Interviewer: The target is an HTH cro/C1-type domain-containing protein from Hyphomicrobiales.

Target sequence: MDSGLFLCFFNEMFPSGRILKAARVGMGLNPDEVAEEAGISRASLSRLEAGSLSVSVKVADSVRKVLENYGVRFLTGDGAVGPSIRFPVDYQG

Starting nanobody: QVQLVESGGGLVQAGDSLRLSCAASGLTRPLEASGWFRQAPGREREFVASIISTGRIFYGTDSVKGRFAISRDNAKNTMYLQMNSLKPEDTAVYYCAALQYDDSDELYEYWGQGTQVTVSS

Predicted starting complex, target first:
């Protein structure tokens, strides 16, 4: 039965909340400001970043869009490497 | 319940274009995601493209990404797949699929019956 095929793809292609947190921390971004820019509560951001599965797709994508506006790129994995975070070209760490 | 109906398939020549449509009905809630999969004879069903409720789009492979475009008309509850520069390897049954949260906030997936696309050389 292939009834879970779209769900499986969806879960694999979207960056996890922990990957989103790693990008935010890596960019040195304030969590309160990211939540405000994403139009979500600080509590929703905390739940997302902790890996909670109760967080909606809209919340997750809103945070992703904020990070992308700062120049972060999220790349899916393949058979050779896992998912990755690409920081903007001027990134110093 | 949610029903998905594909249309627009057919027999075309290599290099031609086709536009597939997927009309959704029975919606009590907005769809969280919708997309296209395809299955060629003797092969597993594979992901082609999807669009989520925020408008973000995903494509399955680079060759599809440059030739196919997914779009959505929310007023008509209809999703489209524009297929350009068709090749014989695009021959498949194309399925519309969607994800919707139920009353328990679990995502469920729904499928259409499929529409045949045949590309002759």
């Amino acid at each position: 039965m292939d009834s879970g095929l779209f769900l499986c793809f969806f879960n694999e292609m979207f960056p996890s909340g922990r990957i989103l947190k790693a990008a935010r921390v890596g960019m040195g971004l304030n969590p309160d400001e990211v939540a405000e820019e994403a139009g979500i509560s600080r509590a929703s951001l905390s739940r997302l970043e902790a890996g909670s599965l109760s967080v909606s797709v809209k919340v997750a994508d809103s945070v992703r869009k904020v990070l992308e506006n700062y120049g972060v790129r999220f790349l899916t994995g393949d058979g050779a490497v896992g998912p990755s975070i690409r920081f903007p070209v001027d990134y110093q760490g | 319940q949610v029903q998905l109906v594909e249309s627009g398939g057919g027999l075309v020549q290599a290099g031609d274009s086709l536009r597939l449509s997927c009309a959704a009905s029975g919606l009590t809630r907005p769809l969280e995601a919708s997309g296209w999969f395809r299955q060629a004879p003797g092969r597993e069903r594979e992901f082609v493209a999807s669009i989520i409720s925020t408008g973000r789009i995903f494509y399955g492979t680079d060759s599809v990404k440059g030739r196919f475009a997914i779009s959505r008309d929310n007023a008509k509850n209809t999703m489209y797949l524009q297929m350009n520069s068709l090749k014989p390897e695009d021959t498949a049954v194309y399925y519309c699929a969607a994800l919707q949260y139920d009353d328990s906030d679990e995502l469920y997936e729904y499928w259409g019956q499929g529409t045949q696309v045949t590309v002759s050389s």

All structures and binding effects here are computed and would need experiments to confirm them.

Numbering each chain sequentially, what does the binder mutation Phe58 to Leu do to affinity?

Designer: It sharply reduces predicted affinity. Phe58, in CDR2, rests against the target's Met13 and Phe14, and with leucine no reliable binding arrangement emerges. The smaller side chain probably cannot replace the ring on that hydrophobic patch.

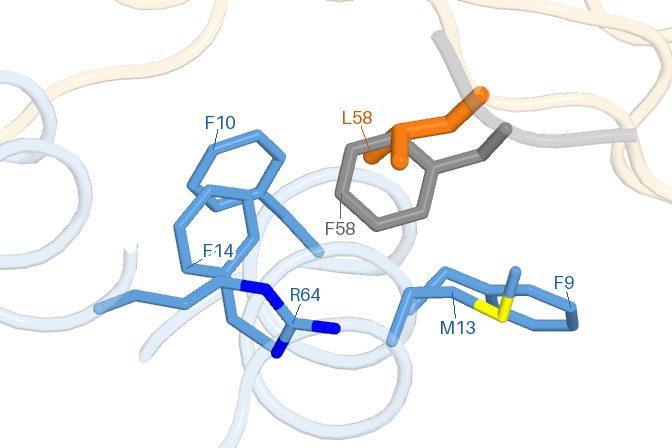
Phe58 to Leu near target Met13 and Phe14, with the old side chain gray, the new one orange and target residues blue. The close-ups each come from a single predicted structure, whose polar contacts are dashed; some don't hold up in repeat predictions, and the text doesn't count them.

Interviewer: Thr54 to Tyr: keep or toss?

Designer: Toss; predicted binding is far worse. This CDR2 threonine touches target Lys58, hydrogen-bonds to Asp61 and makes a backbone hydrogen bond with Lys65. The tyrosine design has no dependable placement, perhaps because the ring crowds a snug polar site.

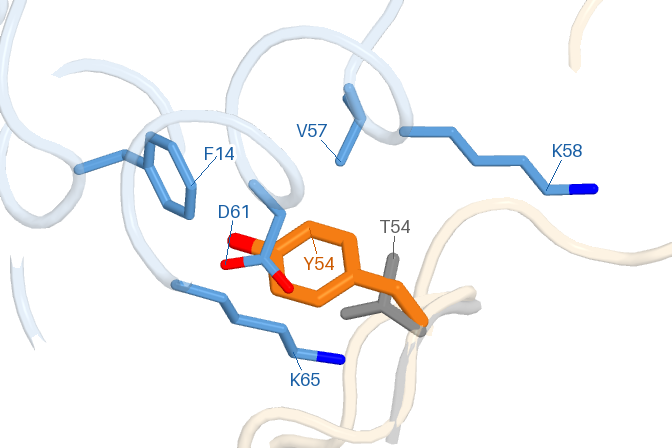
Thr54 to Tyr, overlaid on the parent pose, near target Lys58, Asp61 and Lys65.

Interviewer: Would Ala97 to Asn with Leu107 to Ile be worth keeping?

Designer: No, modelled binding declines steeply, and the docking becomes uncertain. These CDR3 residues meet target Phe6 and Leu7, respectively. A polar amide may suit Phe6 poorly, or isoleucine's branching may spoil the fit, but their effects cannot be separated.

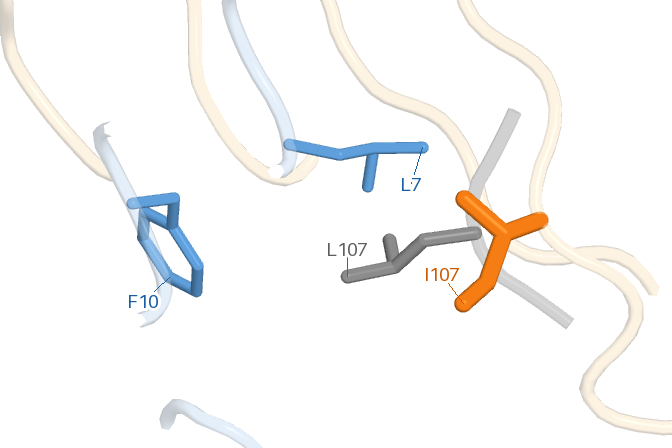
Leu107 to Ile, overlaid on the parent pose, near target Leu7 and Phe10.

Interviewer: Is binding better after Ser53 to Arg?

Designer: No, it is predicted to be worse. Ser53 in CDR2 only grazes target Lys58. Arginine might bring like charges together there, though the resulting complex is too uncertain to tell.

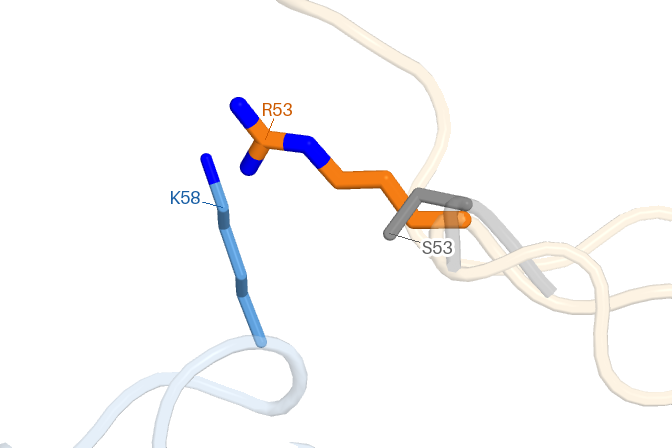
Ser53 to Arg near target Lys58.

Interviewer: Should I expect Ile52 to Gln with Leu107 to Arg to boost binding?

Designer: No, expect a large decline. Ile52 in CDR2 lies against target Phe10 and Asp61, and Leu107 against Leu7. Both mutations make a hydrophobic side chain polar, so either could explain why no convincing complex forms.

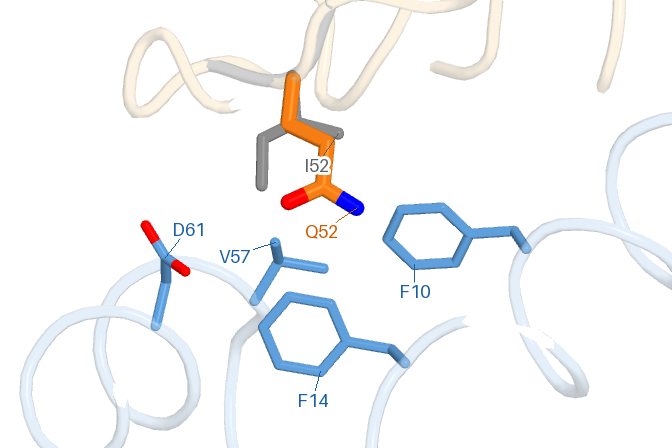
Ile52 to Gln, overlaid on the parent pose, near target Phe10 and Asp61.

Interviewer: Does Arg56 to Ile make a better or a worse binder?

Designer: A much worse one in the prediction, with no settled pose. This CDR2 arginine forms salt bridges with target Asp61 and Glu68, despite the nearby positive Arg64. Isoleucine can make neither bridge.

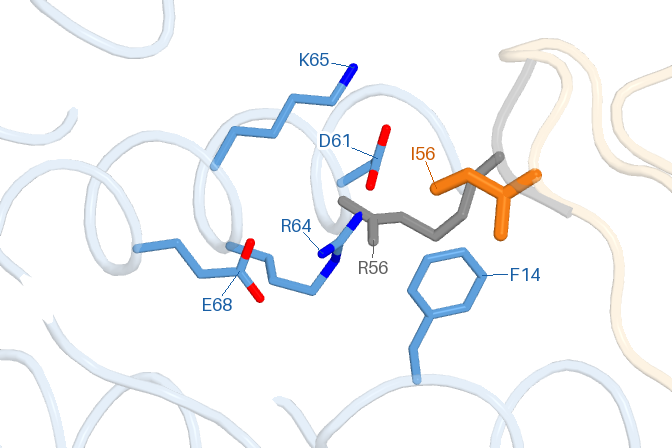
Arg56 to Ile near target Asp61, Arg64 and Glu68.

Interviewer: What does Phe58 to Ile do to affinity?

Designer: It lowers the computed affinity. Isoleucine only brushes target Met13 and Phe14, where phenylalanine sits firmly. Together with the leucine result, this suggests that hydrophobicity without the ring's reach is not enough.

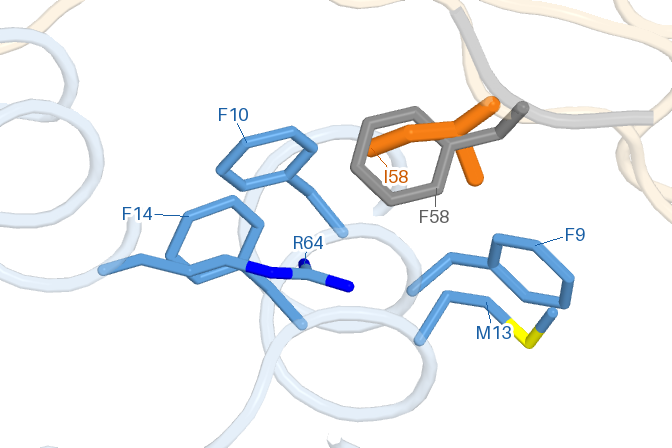
Phe58 to Ile near target Met13 and Phe14.

Interviewer: Ala98 to Leu with Tyr101 to Lys: keep or toss?

Designer: Keep; predicted binding improves, and this becomes the parent sequence. In CDR3, Tyr101 hardly reaches target Ser56 and Val57, whereas lysine hydrogen-bonds to the backbone of Leu53, Ser54 and Val55. Position 98 skims target Phe6 before and after, while binder Ala33 loosens from it. The new bonds are a plausible cause, but neither mutation is tested alone.

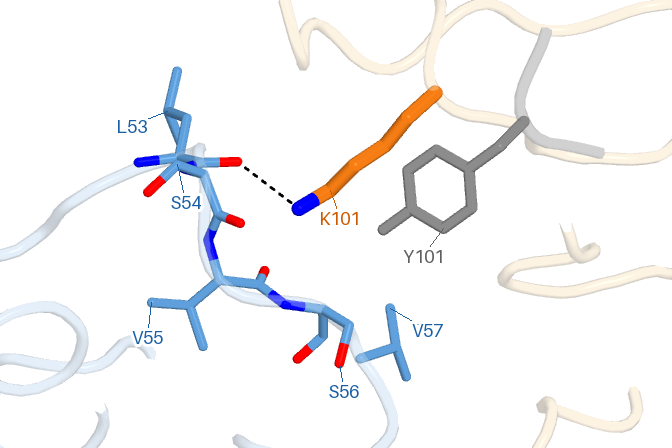
Tyr101 to Lys beside target residues Leu53 through Val57.

Interviewer: Would Ser50 to Asp with Phe58 to Met be worth adopting?

Designer: No, predicted binding falls heavily, leaving no trustworthy arrangement. Ser50 in CDR2 contacts target Phe6, and Phe58 contacts Met13. Placing a charge against Phe6 and removing the binder's ring could both be costly.

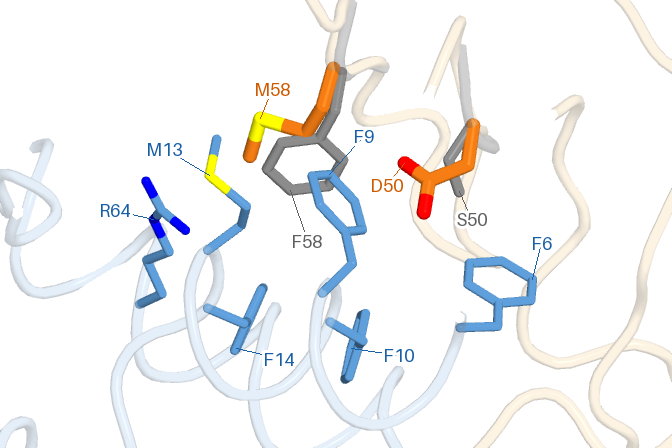
Ser50 to Asp and Phe58 to Met, overlaid on the parent pose, near target Phe6 and Met13.

Interviewer: Is binding better after Lys101 to His?

Designer: Better, yes, by prediction, so histidine enters the parent sequence. It keeps the hydrogen bond to the backbone of target Leu53 but drops those to Ser54 and Val55. Binder Arg56 also packs less against target Asp61, and binder Glu109 less against Ser3. These contacts do not explain the gain.

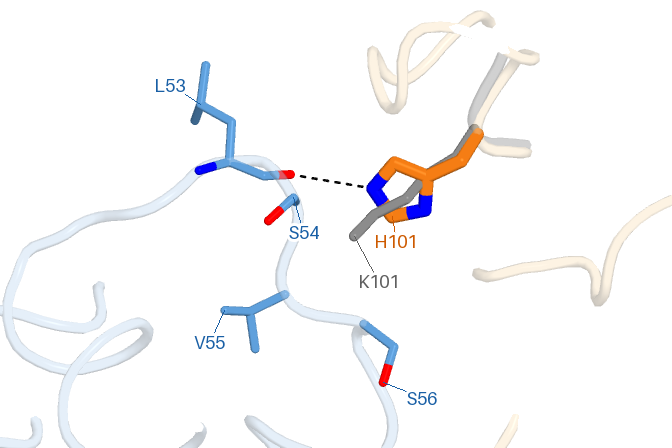
Lys101 to His near target Leu53, Ser54 and Val55.

Interviewer: Should I expect Leu107 to Phe to boost binding?

Designer: No, expect little change. The ring retains target Leu7 and adds Ser54 and Ser56, but binder His101 loses its bond to Leu53 and binder Leu99 leaves Phe10. Gains and losses may cancel, and the parent sequence keeps leucine.

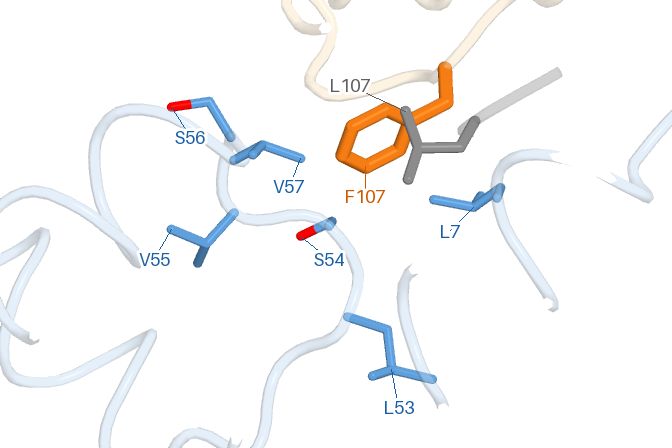
Leu107 to Phe near target Leu7, Ser54 and Ser56.

Interviewer: Does Arg56 to Glu give a better or a worse binder?

Designer: A far worse one, as modelled. Glutamate pairs with target Arg64, but forfeits both original salt bridges and puts a negative charge near Asp61. Binder Ile52 and Thr54 also lose their contact and hydrogen bond, respectively, with Asp61. Serving the acidic residues appears to matter more than satisfying Arg64.

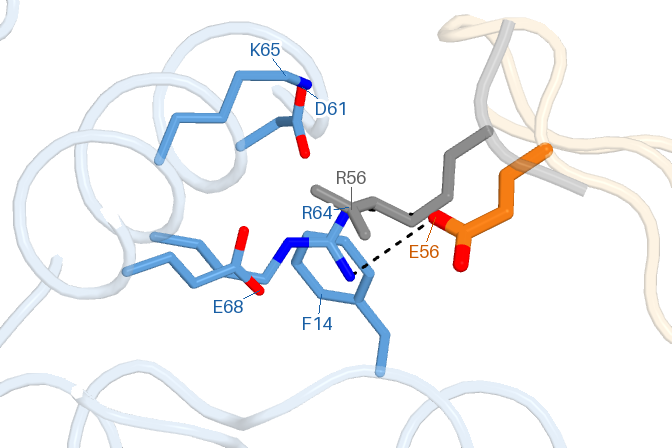
Arg56 to Glu near target Asp61, Arg64 and Glu68.

Interviewer: What do Ser34 to Gln and Ile52 to Tyr do to affinity?

Designer: They greatly reduce predicted affinity. Position 34, in CDR1, stays marginal to target Phe6. Tyr52 gains Phe14 and a hydrogen bond to the Phe10 backbone, but leaves Asp61. The binder's Thr54 bond to Asp61 and Arg56 bridge to Glu68 also vanish. The ring may displace CDR2, though glutamine could contribute.

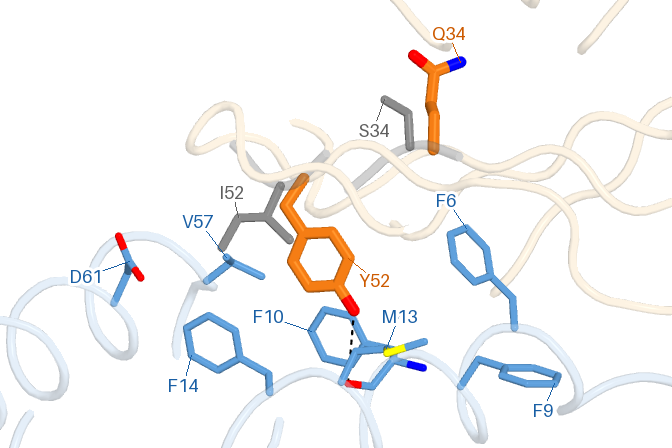
Ser34 to Gln and Ile52 to Tyr near target Phe6, Phe10, Phe14 and Asp61.

Interviewer: Ser34 to Val with Leu99 to Tyr: keep or toss?

Designer: Toss; computed binding worsens. Val34 remains at the fringe of target Phe6. Tyr99 in CDR3 keeps leucine's contacts with Phe6, Leu7 and Phe10 and adds Val57. The added contact does not account for the decline; a hydroxyl in hydrophobic surroundings is one possibility, but either mutation could be responsible.

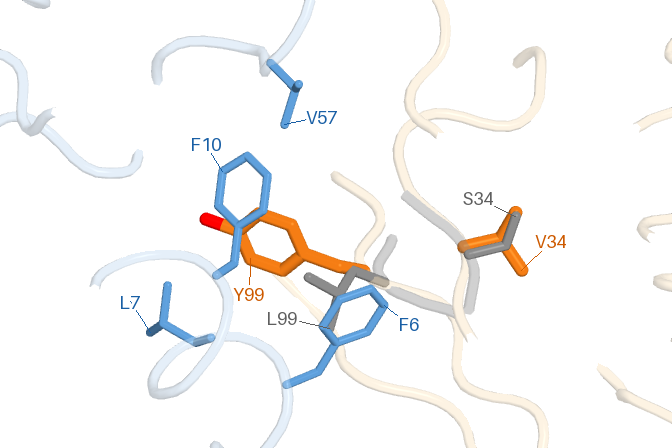
Ser34 to Val and Leu99 to Tyr near target Phe6, Leu7, Phe10 and Val57.

Interviewer: Would Ser34 to Tyr be worth keeping?

Designer: Not especially; predicted binding barely changes, so serine stays. Even tyrosine scarcely meets target Phe6, suggesting that this side chain points away from the interface.

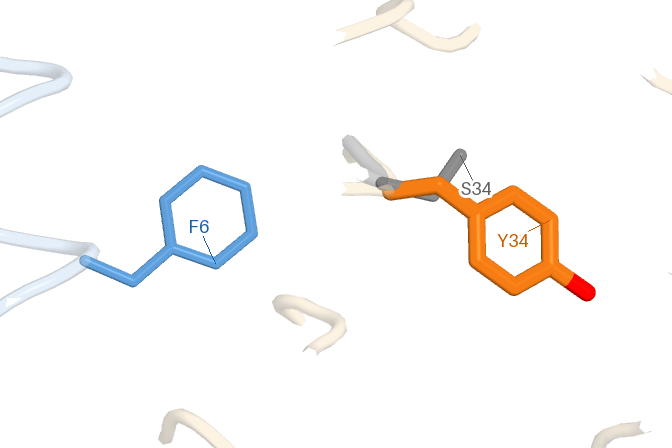
Ser34 to Tyr near target Phe6.

Interviewer: Is binding better after Ile52 to Val?

Designer: No, it is modelled as worse. Valine still touches target Phe10 and Val57 but no longer reaches Asp61. Although binder Phe58 gains contact with Phe14, isoleucine's extra carbon seems to fill useful space.

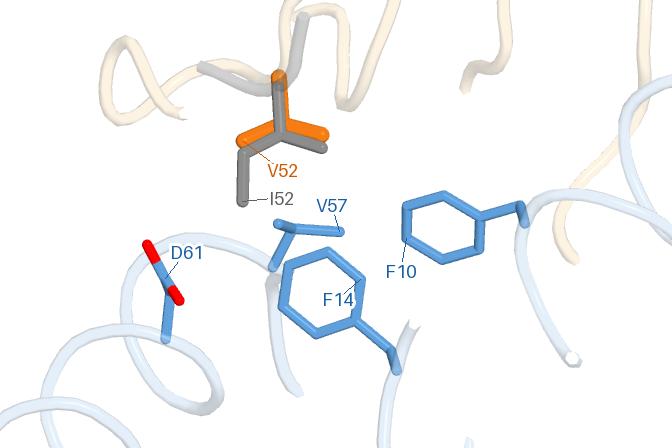
Ile52 to Val near target Phe10, Val57 and Asp61.

Interviewer: Should I expect a boost from Leu99 to Met with Leu107 to Phe?

Designer: No, expect about the same binding. Met99 holds target Phe6 and Leu7 but loses Phe10, while Phe107 keeps Leu7 and adds Val57. It looks like an even hydrophobic trade, and the parent sequence stands.

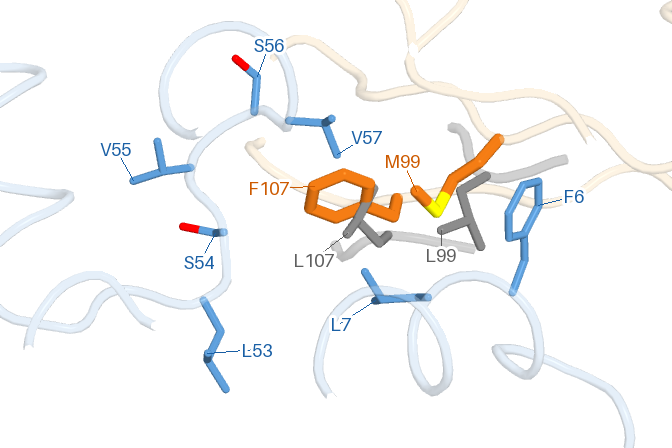
Leu99 to Met and Leu107 to Phe near target Phe6, Leu7 and Val57.

Interviewer: Does Ala33 to Leu make a better or a worse binder?

Designer: A better one, according to the prediction, and it becomes the parent sequence. This CDR1 alanine is only in glancing contact with target Phe6, while leucine nestles against Phe6, Phe10 and Val57. Filling that hydrophobic space probably outweighs the packing that binder Glu32 loses with Val57 and binder Ile52 with Phe10.

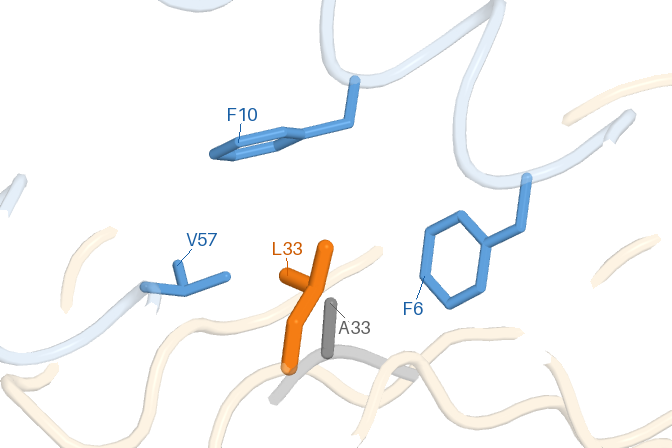
Ala33 to Leu near target Phe6, Phe10 and Val57.

Interviewer: What do Leu33 to Val and Ser34 to Asn do to affinity?

Designer: They leave predicted affinity about level. Valine reaches the same target residues, Phe6, Phe10 and Val57, and Asn34 stays peripheral to Phe6. A somewhat smaller hydrophobic side chain seems adequate at 33, but the parent sequence is retained.

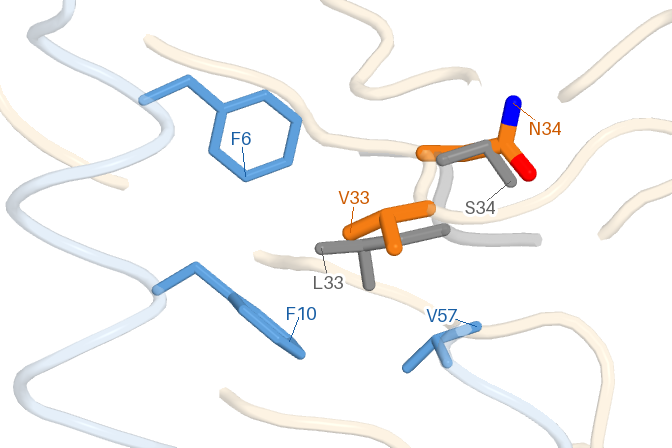
Leu33 to Val and Ser34 to Asn near target Phe6, Phe10 and Val57.

Interviewer: Which design is best overall?

Designer: The one carrying Ala33 to Leu, Ala98 to Leu and Tyr101 to His. It is predicted to bind far better than the start, with a confidently modelled interface.

Final sequence: QVQLVESGGGLVQAGDSLRLSCAASGLTRPLELSGWFRQAPGREREFVASIISTGRIFYGTDSVKGRFAISRDNAKNTMYLQMNSLKPEDTAVYYCALLQHDDSDELYEYWGQGTQVTVSS

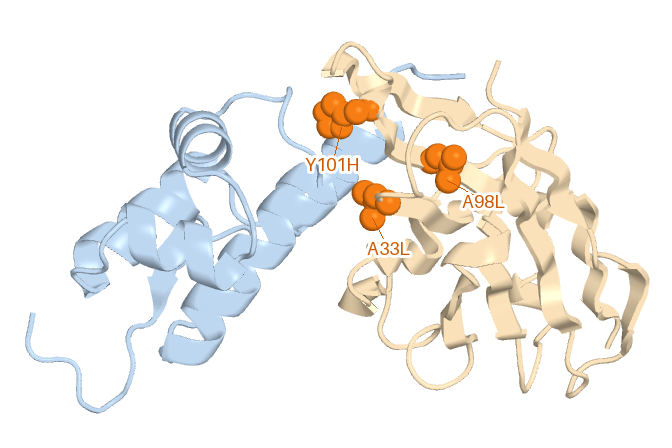
The final complex, with the target pale blue, the binder pale orange and side chains that differ from the start as orange spheres.

Interviewer: What does this target want from a binder?

Designer: The predictions favor hydrophobic cover for its Leu5, Phe6, Leu7, Phe9 and Phe10. The binder supplies this through framework Phe37, Phe47 and Trp111, through Ala97, Leu99 and Leu107, and through leucine or perhaps valine at 33. Binder Glu109, never varied, hydrogen-bonds to the target backbone from Gly4 to Leu7.

In CDR2, they favor isoleucine at 52, a small hydrogen-bonding threonine at 54, arginine at 56 for target Asp61 and Glu68, and phenylalanine at 58 against target Met13. Histidine is preferred at 101, beside the target's Leu53 to Ser56 loop, while binder position 34 seems tolerant.

They argue against removing or reversing the binder's charge at 56, losing the ring at 58, shortening 52, or putting tyrosine at 54 or arginine at 53. Less certainly, since the mutations come in pairs, they discourage tyrosine at 52 or 99 and new polar or charged groups against the target's hydrophobic face.